# A nanobody against an asterid pentatricopeptide repeat protein

The starting design is a nanobody that lies across a mostly helical face of its target, a pentatricopeptide repeat-containing protein from asterids. All structures and binding outcomes here are computed, and none is measured.

Target sequence: MVRNGFLPDVKNCNRILRLLRDRDLVGKAREVYEMMGPFGIKPTIVTYNTMLDSFCKEGNVQQALDLLLEMQRRGCHPNDVTFNVLINGLSKKGDFEEAKELIGIW

Starting nanobody: QVQLVESGGGLVQPGGSLRLSCAASGSNFGLSFHGWYRQAPGKQRELVAHISASGSTEYADSVKGRFTISRDNAKNTVYLQMNSLKPEDTAVYYCNEYNIRSLLSSGGGGGGYGSWGQGTQVTVSS

Here is the predicted structure of the unmutated complex.
């Protein structure tokens, strides 16, 4: 929510996204993420990793993969947290061969 | 090892329709991304349609409203329904598939990752 000329910044958005992730409120987290573009707030690696984790915790690996594609298209390169989140998410879904392949390239 | 086999190309008159098929084998189809690209003589290969791992679609502006990408997970097959065909749609059409490993390891330029089919010719002439 933007109040009285205050515009959120990426650090505030990331804090909110982490809180929503920890409360398993993926729908609300997605809304915050989607608002960032219209407000001119560029997602960072923390933004992407938090959203990936939210999708993975909900078991929605396909949405996490879609977000990973978006992340790559925008030139945001994965880091150790990205790999860990994806490996855990794939493992929880039983996609063990894909998880093993990521470990092999990490 | 992913293998992609296109079919359904051919010669058609302007205003006609064709349906391209791409049968995939050796992949985890449900965790993959698929696309159709085309290349006309003397031109660079261009994206025509893309379908994401979750089933979200996107299209080149030149084909919106005329072409539809879809997939059948039971048959591991991706389709491109092409309606209202124009002479400028004449090209070799290629099927593309990539997964999370290809996306993270290759970093390919502008969506050129993964595996490619052999191509199928579509010719639209009056």
């Amino acid at each position: 929510m933007v109040r009285n000329g205050f515009l959120p910044d990426v650090k505030n958005c990331n804090r909110i996204l982490r809180l929503l992730r920890d409360r398993d409120l993926v729908g609300k987290a997605r809304e915050v993420y989607e608002m960032m573009g219209p407000f001119g707030i560029k997602p960072t690696i923390v933004t992407y990793n938090t959203m990936l984790d939210s999708f993975c915790k909900e078991g929605n690996v396909q949405q996490a993969l879609d977000l990973l594609l978006e992340m790559q298209r925008r030139g945001c390169h994965p880091n150790d947290v990205t790999f860990n989140v994806l490996i855990n998410g794939l493992s929880k879904k039983g996609d063990f061969e894909e998880a093993k392949e990521l470990i092999g390239i990490w | 090892q992913v293998q992609l086999v296109e079919s359904g190309g051919g010669l058609v008159q302007p205003g006609g329709s064709l349906r391209l098929s791409c049968a995939a084998s050796g992949s985890n189809f449900g965790l993959s991304f698929h696309g159709w690209y085309r290349q006309a003589p003397g031109k660079q290969r261009e994206l025509v349609a893309h379908i994401s791992a979750s089933g979200s679609t996107e299209y080149a502006d030149s084909v919106k409203g005329r072409f539809t990408i879809s997939r059948d997970n039971a048959k591991n097959t991706v389709y491109l329904q092409m309606n209202s065909l124009k002479p400028e749609d004449t090209a070799v059409y290629y099927c593309n598939e990539y997964n999370i490993r290809s996306l993270l390891s290759s970093g390919g330029g502008g969506g050129g990752y993964g595996s490619w089919g052999q191509g199928t010719q579509v010719t639209v002439s009056s």

Numbering runs sequentially along each chain rather than by an antibody scheme.

In CDR1, N28 and the G30 backbone hydrogen-bond to target E98 and Q62 respectively, while L31 and F33 flank target L65. In CDR2, S52, A53 and S54 hydrogen-bond to target D66, and E58 forms a salt bridge with target R73. In CDR3, I100, L103 and L104 cover a hydrophobic patch that includes target L65, L68, L69, F83 and L102, and R101 lies against target E101 and I105.

Each mutant is built on and compared with the parent, the best design so far. Changes always refer to nanobody residues.

## 1. N28→G/R101→H

Per the model, N28→G/R101→H probably impairs recognition of the target. Glycine lacks the amide that hydrogen-bonded to target E98 and only grazes that residue. H101 keeps arginine's contacts with target E101 and I105, so the loss in CDR1 is the more visible explanation. The parent stays.

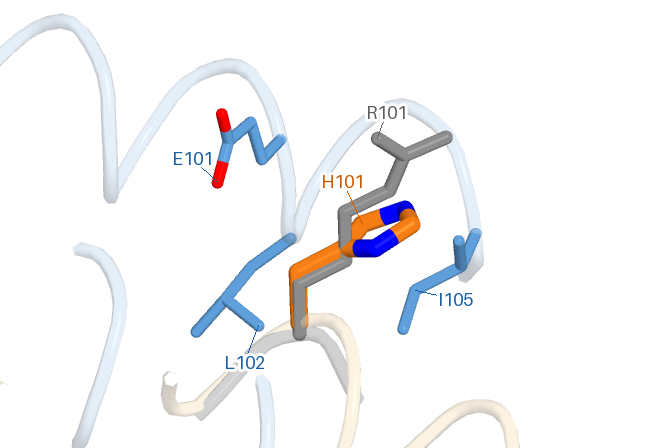
R101→H beside target E101, L102 and I105, with the old side chain in gray, the new one in orange and target residues in blue. Here and below, any dashes link polar atoms that lie close in one sampled model; the description keeps to bonds found in a majority of the models.

## 2. E58→D/R101→Y/L103→I

The E58→D/R101→Y/L103→I mutant looks like a worse binder than the parent in the prediction. Aspartate keeps the charge but is a carbon shorter, and the salt bridge to target R73 disappears. I103 retains the backbone hydrogen bond to target Q72 but loses target L68, while Y101 touches the same residues as arginine. Either loss could matter, and the parent stays.

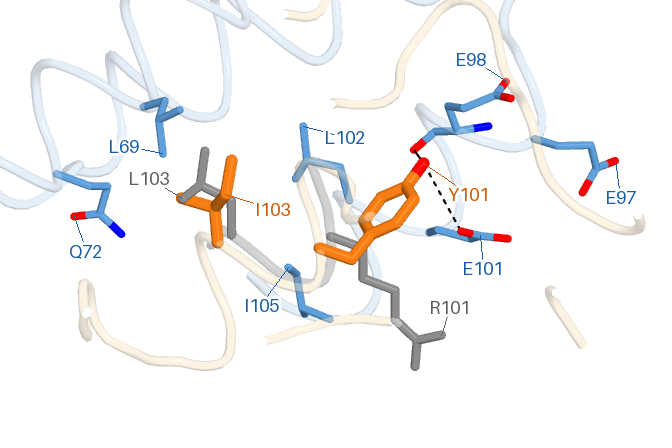
L103→I and R101→Y with target L69, Q72, E101 and I105.

## 3. A53→H/Y98→M

The A53→H/Y98→M mutant is predicted to bind far worse. A53 sat against target Q62 and L65, its backbone bonded to target D66. With histidine the pose shifts, and that backbone bonds to target E98 instead. M98 reaches target L65, where tyrosine only brushed target L69, but N28 loses target E98 and L31 loses target Q62. The histidine ring may fit poorly in alanine's place. Neither change is kept.

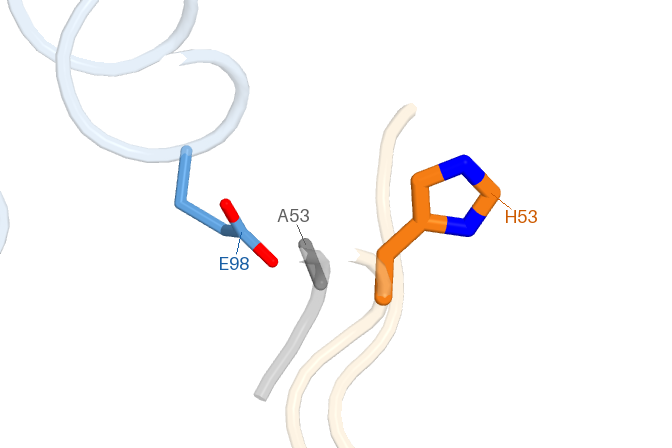
A53→H and target E98, with the old binder laid onto the new pose.

## 4. H50→I/S54→N/Y98→R

Per the model, H50→I/S54→N/Y98→R probably impairs recognition severely. No reliable binding arrangement emerges. In the parent, S54 bonds to target D66 through both backbone and hydroxyl, which asparagine may not reproduce. H50 and Y98 hardly reach the target but could support the loops. The cause is unresolved, and the parent stays.

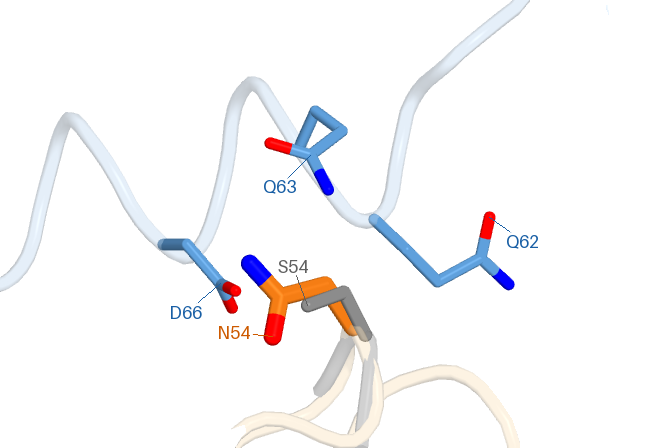
S54→N near target Q62, Q63 and D66, with the mutant laid onto the parent's pose.

## 5. L31→K/S54→H/I100→W

The L31→K/S54→H/I100→W mutant looks like a far worse binder, and the model cannot place it with confidence. Lysine brings a charge to where L31 met target L65, and histidine removes the hydroxyl that bonded to target D66. Tryptophan may be too large for the space I100 fills among target L65, L68, L86 and L102. The parent stays.

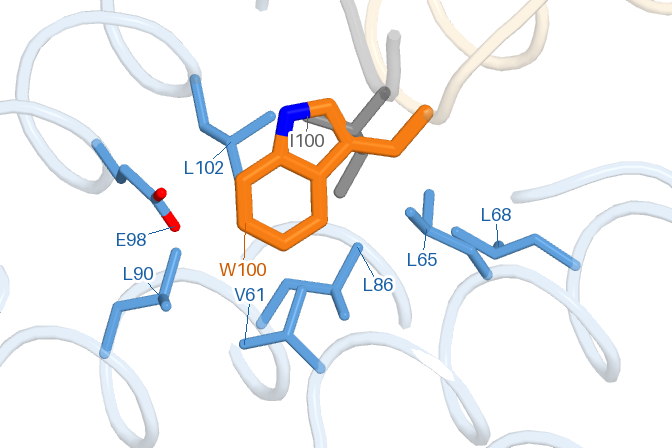
I100→W among target L65, L68, L86, L90 and L102.

## 6. F33→N/H50→V/L103→N

The F33→N/H50→V/L103→N mutant is expected to bind far worse. Its position on the target is uncertain. F33 covered target L65 and L69, and L103 covered target L68 and L69, so the small polar asparagines plausibly leave these leucines without hydrophobic partners. H50 made only glancing contact. None of the changes carries forward.

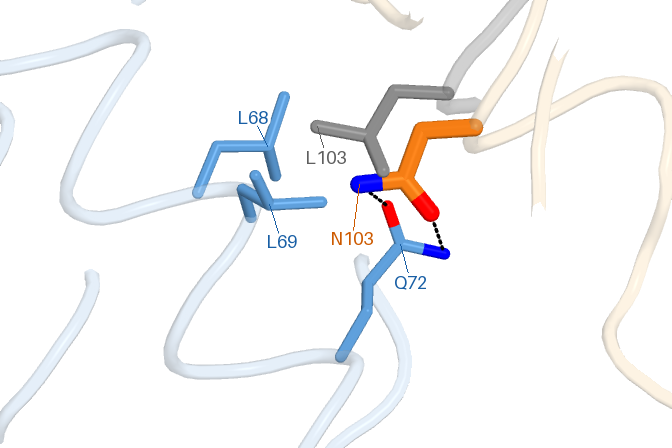
L103→N beside target L68, L69 and Q72.

## 7. F33→L/L104→R

Per the model, F33→L/L104→R probably does severe harm to recognition. Again there is no dependable pose. L104 nestled among target L68, P78, F83 and L102, a nonpolar site that seems ill suited to arginine's charge. Losing the F33 ring over target L65 and L69 may add to the cost. The parent stays.

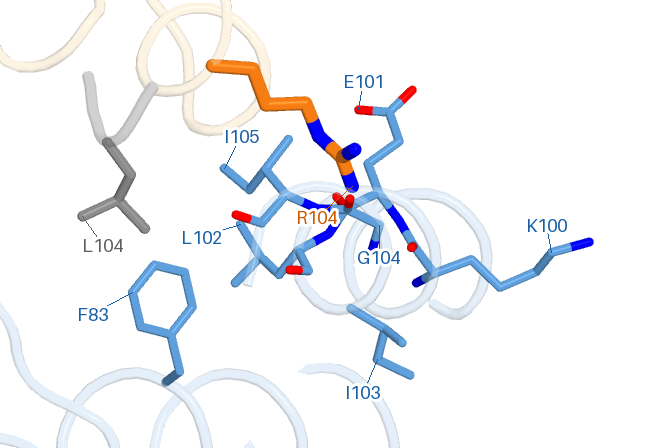
L104→R near target F83, L102 and I105, with the mutant laid onto the parent's pose.

## 8. R101→A/G111→L

The R101→A/G111→L mutant looks like a better binder than the parent in the prediction. Alanine still touches target E101 but gives up target I105, and nearby N99 gains a hydrogen bond to target E101. A small side chain may let the loop settle in a way that arginine, histidine and tyrosine do not. Position 111 has no lasting target contact before or after, so the contacts cannot explain any part it plays. This mutant becomes the parent.

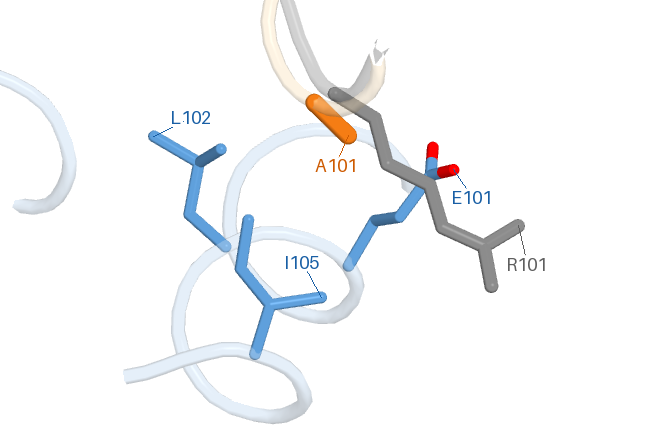
R101→A with target E101, L102 and I105.

## 9. A53→P/S54→G/S105→L

The A53→P/S54→G/S105→L mutant probably binds better, the model suggests. Proline keeps alanine's contacts with target Q62 and L65 but has no backbone NH to offer target D66. Glycine drops the serine hydroxyl, yet its backbone bonds to target Q63 as well as D66, and the G55 and S56 backbones now bond to D66 too. The proline-glycine pair may favor a turn that cups this carboxylate.

In CDR3, L105 rests against target I105, which serine only skimmed, while in CDR1, L31 loses target Q62. The gain cannot be assigned to one change, and all three pass into the new parent.

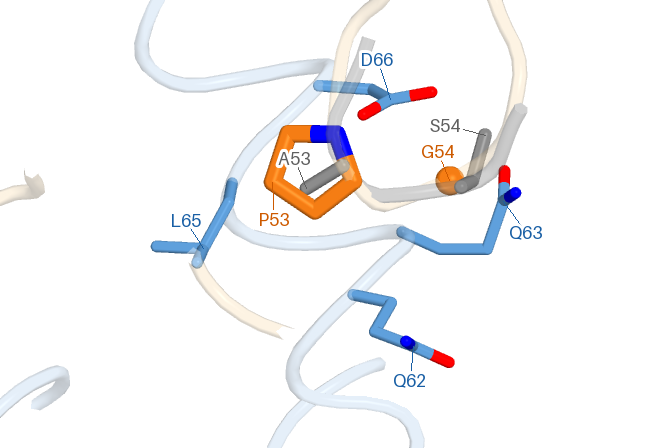
S54→G and A53→P beside target Q62, Q63, L65 and D66.

## 10. P53→E/N99→M/L104→N

Per the model, P53→E/N99→M/L104→N probably weakens recognition greatly. The mutant finds no convincing placement. Glutamate would add negative charge near target D66, methionine cannot replace the N99 hydrogen bond to target E101, and asparagine puts a polar group into the hydrophobic site around target F83. Any of these could contribute. The parent stays.

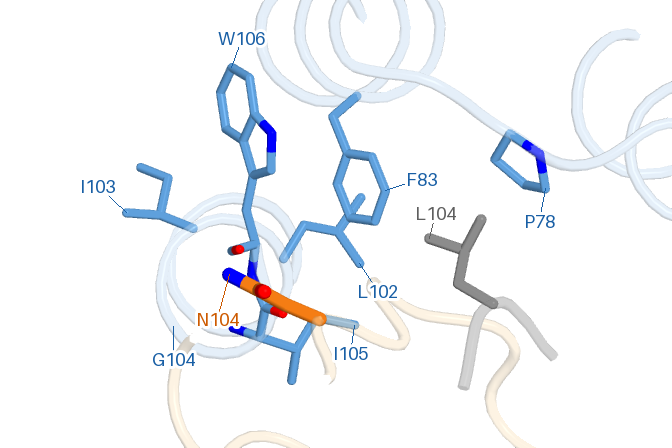
L104→N near target P78, F83, L102 and I105, with the mutant laid onto the parent's pose.

## 11. N99→S/L103→I

The N99→S/L103→I mutant looks like a worse binder than the parent, as modelled. The shorter serine loses the hydrogen bond to target E101. I103 keeps leucine's contacts with target L68, L69 and Q72 this time. That points toward position 99, although isoleucine also appears in mutant 2 and its shape may carry a cost. Neither change is kept.

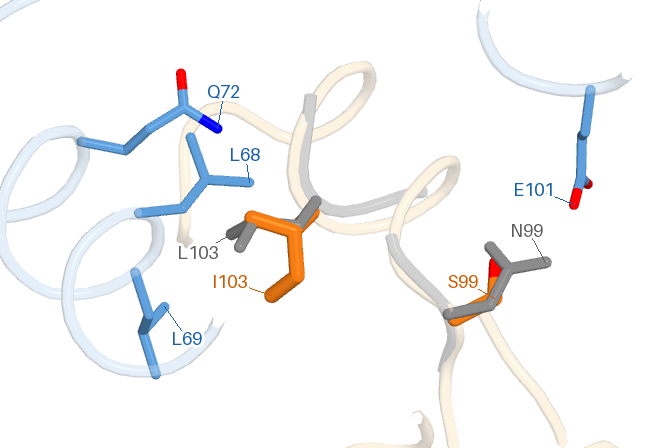
L103→I and N99→S with target L68, L69, Q72 and E101.

## 12. G54→S/E58→Y/L103→F

The G54→S/E58→Y/L103→F mutant is predicted to bind far worse. Serine restores a side-chain bond to target D66, but the G55 and S56 backbones let go of it. Tyrosine forfeits the salt bridge with target R73. F103 loses target L68 and the backbone bond to target Q72, and neighboring L104 loses target L102. The damage appears spread over both loops, and the parent stays.

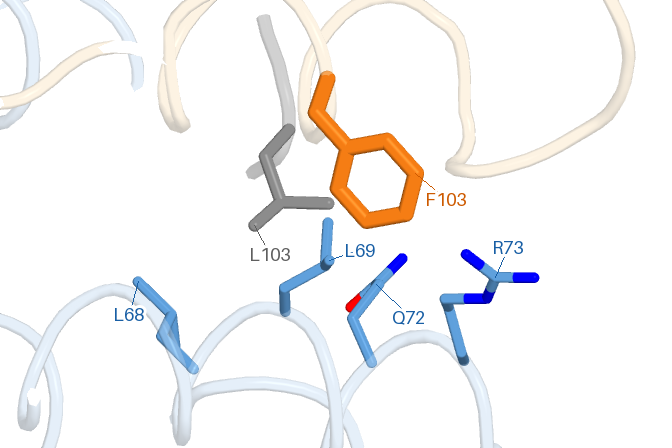
L103→F beside target L68, L69, Q72 and R73.

## 13. S52→R/G107→P

Per the model, S52→R/G107→P probably leaves recognition intact. Arginine lies along target D66 and L69, which S52 only brushes in this parent, but brings its charge close to target R73. Proline makes firmer contact with target Q72 than glycine did, and the P53 backbone gains a bond to target Q62. Repulsion may offset the added contact. With no clear gain, the parent stays.

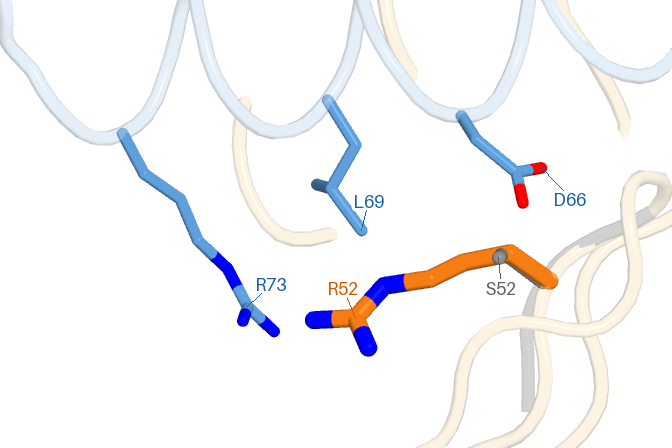
S52→R with target D66, L69 and R73.

## 14. G30→R/G55→S/L104→M

The G30→R/G55→S/L104→M mutant looks like neither a better nor a worse binder in the prediction. R30 keeps the backbone bond to target Q62 and adds a salt bridge to target D95. M104 stays in the hydrophobic site, exchanging target L102 and I105 for L86. P53 gains a bond to target Q62, and I100 reaches target E98. However, the backbone bonds from positions 55 and 56 to target D66 vanish, as does that from G54 to target Q63. Gains and losses seem to cancel, and the parent stays.

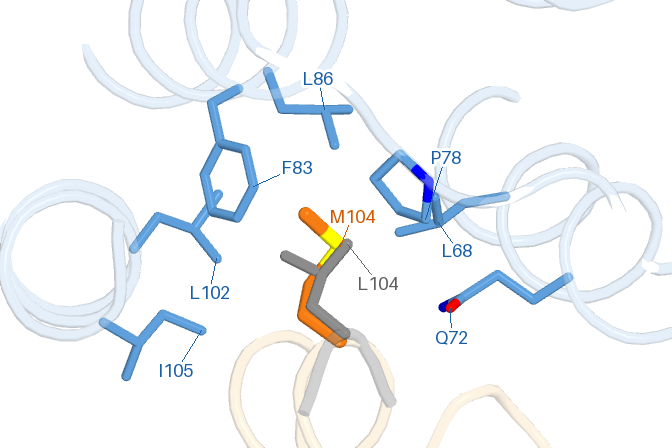
L104→M among target L68, P78, F83, L86, L102 and I105.

## 15. L31→M/I100→F/G108→S

The L31→M/I100→F/G108→S mutant is expected to bind far worse. M31 keeps target V61 and L65 but loses D95 and E98, while F100 trades target L90 for E98. N28 loses its bond to target D95, and L104 loses target L102. Position 108 gives up only faint contacts. Both core substitutions remain hydrophobic, which suggests that shape matters here too. The parent stays.

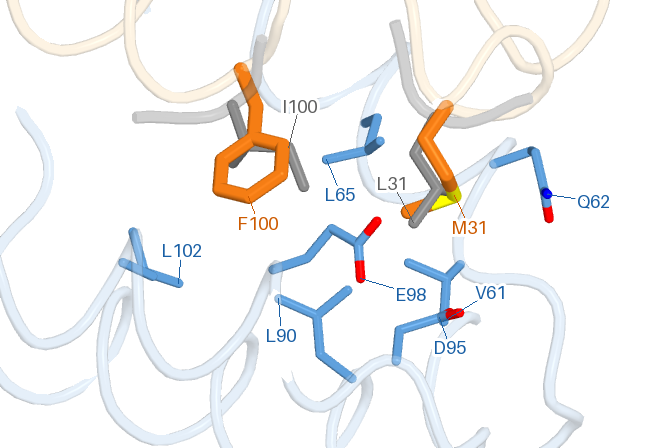
L31→M and I100→F with target V61, L65, L90, D95, E98 and L102.

## 16. N28→L/L31→I/L111→P

Per the model, N28→L/L31→I/L111→P probably impairs recognition sharply. Leucine cannot make the N28 hydrogen bonds to target D95 and E98, and I31 no longer reaches target V61. The G30 bond to target Q62 also goes, along with the G55 and S56 backbone bonds to target D66. Position 111 remains off the interface. As in mutant 1, losing the N28 amide is a plausible contributor. The parent stays.

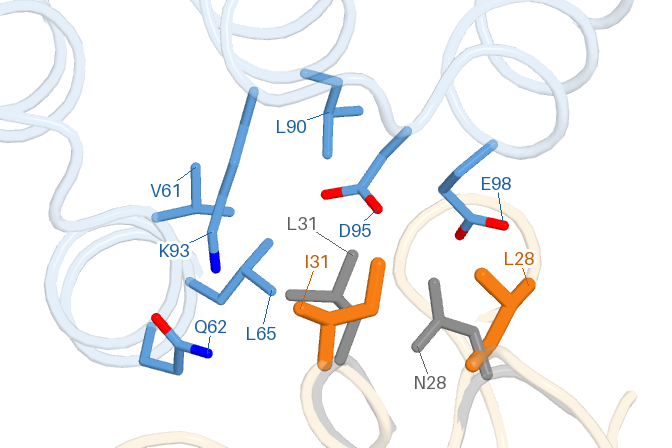
L31→I and N28→L beside target V61, L65, D95 and E98.

## 17. G30→E/L31→G/G54→V

The G30→E/L31→G/G54→V mutant looks like a far worse binder, with no pose the model can trust. Glutamate would sit near acidic target D95, and glycine removes the leucine that covered target V61 and L65. Branched valine may distort the turn at target Q63 and D66. The parent stays.

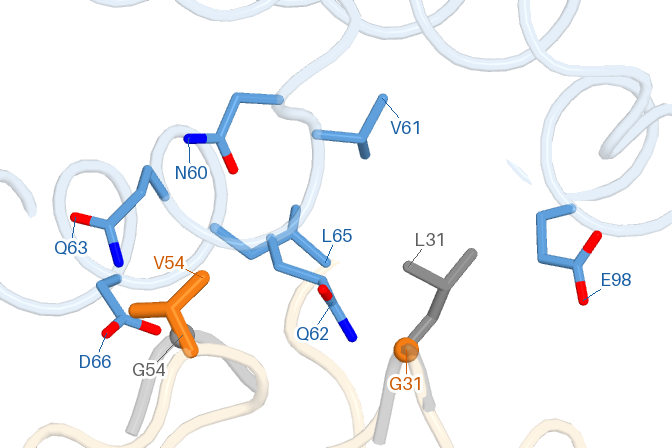
L31→G and G54→V near target V61, Q63, L65 and D66, with the mutant laid onto the parent's pose.

## 18. S52→N/P53→M/G54→Y

The S52→N/P53→M/G54→Y mutant is predicted to bind far worse. N52 presses against target D66, M53 adds a backbone bond to it, and Y54 bonds to target N60 while touching Q62 and Q63. Yet positions 54 to 56 all lose their backbone bonds to target D66. The new contacts apparently do not make up for the original turn, and the parent stays.

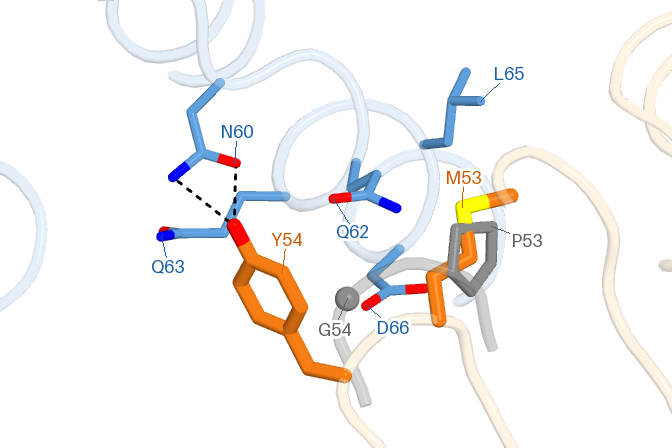
G54→Y and P53→M with target N60, Q62, Q63, L65 and D66.

## The best design and what the target favors

The best design is mutant 9, which carries A53→P/S54→G/R101→A/S105→L/G111→L. It has a confidently modelled interface and is predicted to bind far better than the start.

Final nanobody: QVQLVESGGGLVQPGGSLRLSCAASGSNFGLSFHGWYRQAPGKQRELVAHISPGGSTEYADSVKGRFTISRDNAKNTVYLQMNSLKPEDTAVYYCNEYNIASLLLSGGGGLGYGSWGQGTQVTVSS

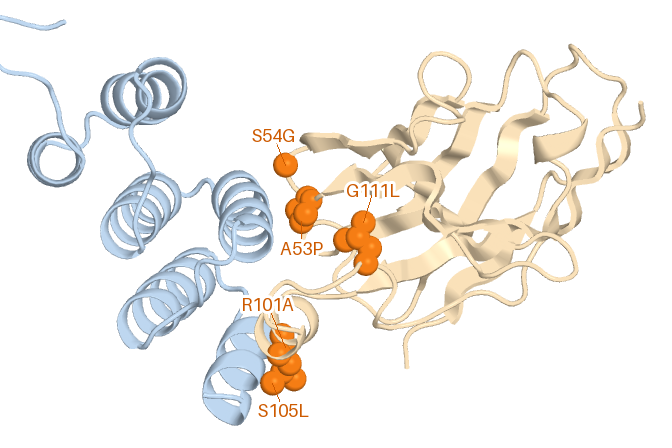
The whole final complex, with the target in pale blue, the nanobody in pale orange and side chains that differ from the start as orange spheres.

Every mutant combines changes, so preferences at single positions are inferences. The predictions favor a closely fitted hydrophobic core: L31 and F33 around target L65, I100 between target L65, L90 and L102, L103 over target L68 and L69, L104 against target F83, and L105 on target I105. Methionine appears tolerable at 104.

Around that core, they favor P53 and glycines at 54 and 55, in a turn that presents its backbone to target D66. They also favor the N28 amide for target D95 and E98, N99 with a small residue at 101 for target E101, and the reach of E58 for target R73.

The predictions argue against polar or charged residues in the core, aromatic replacements at 100 or 103, bulk at 53 or 54, and new side-chain contacts that come at the expense of the backbone hydrogen bonds to target D66.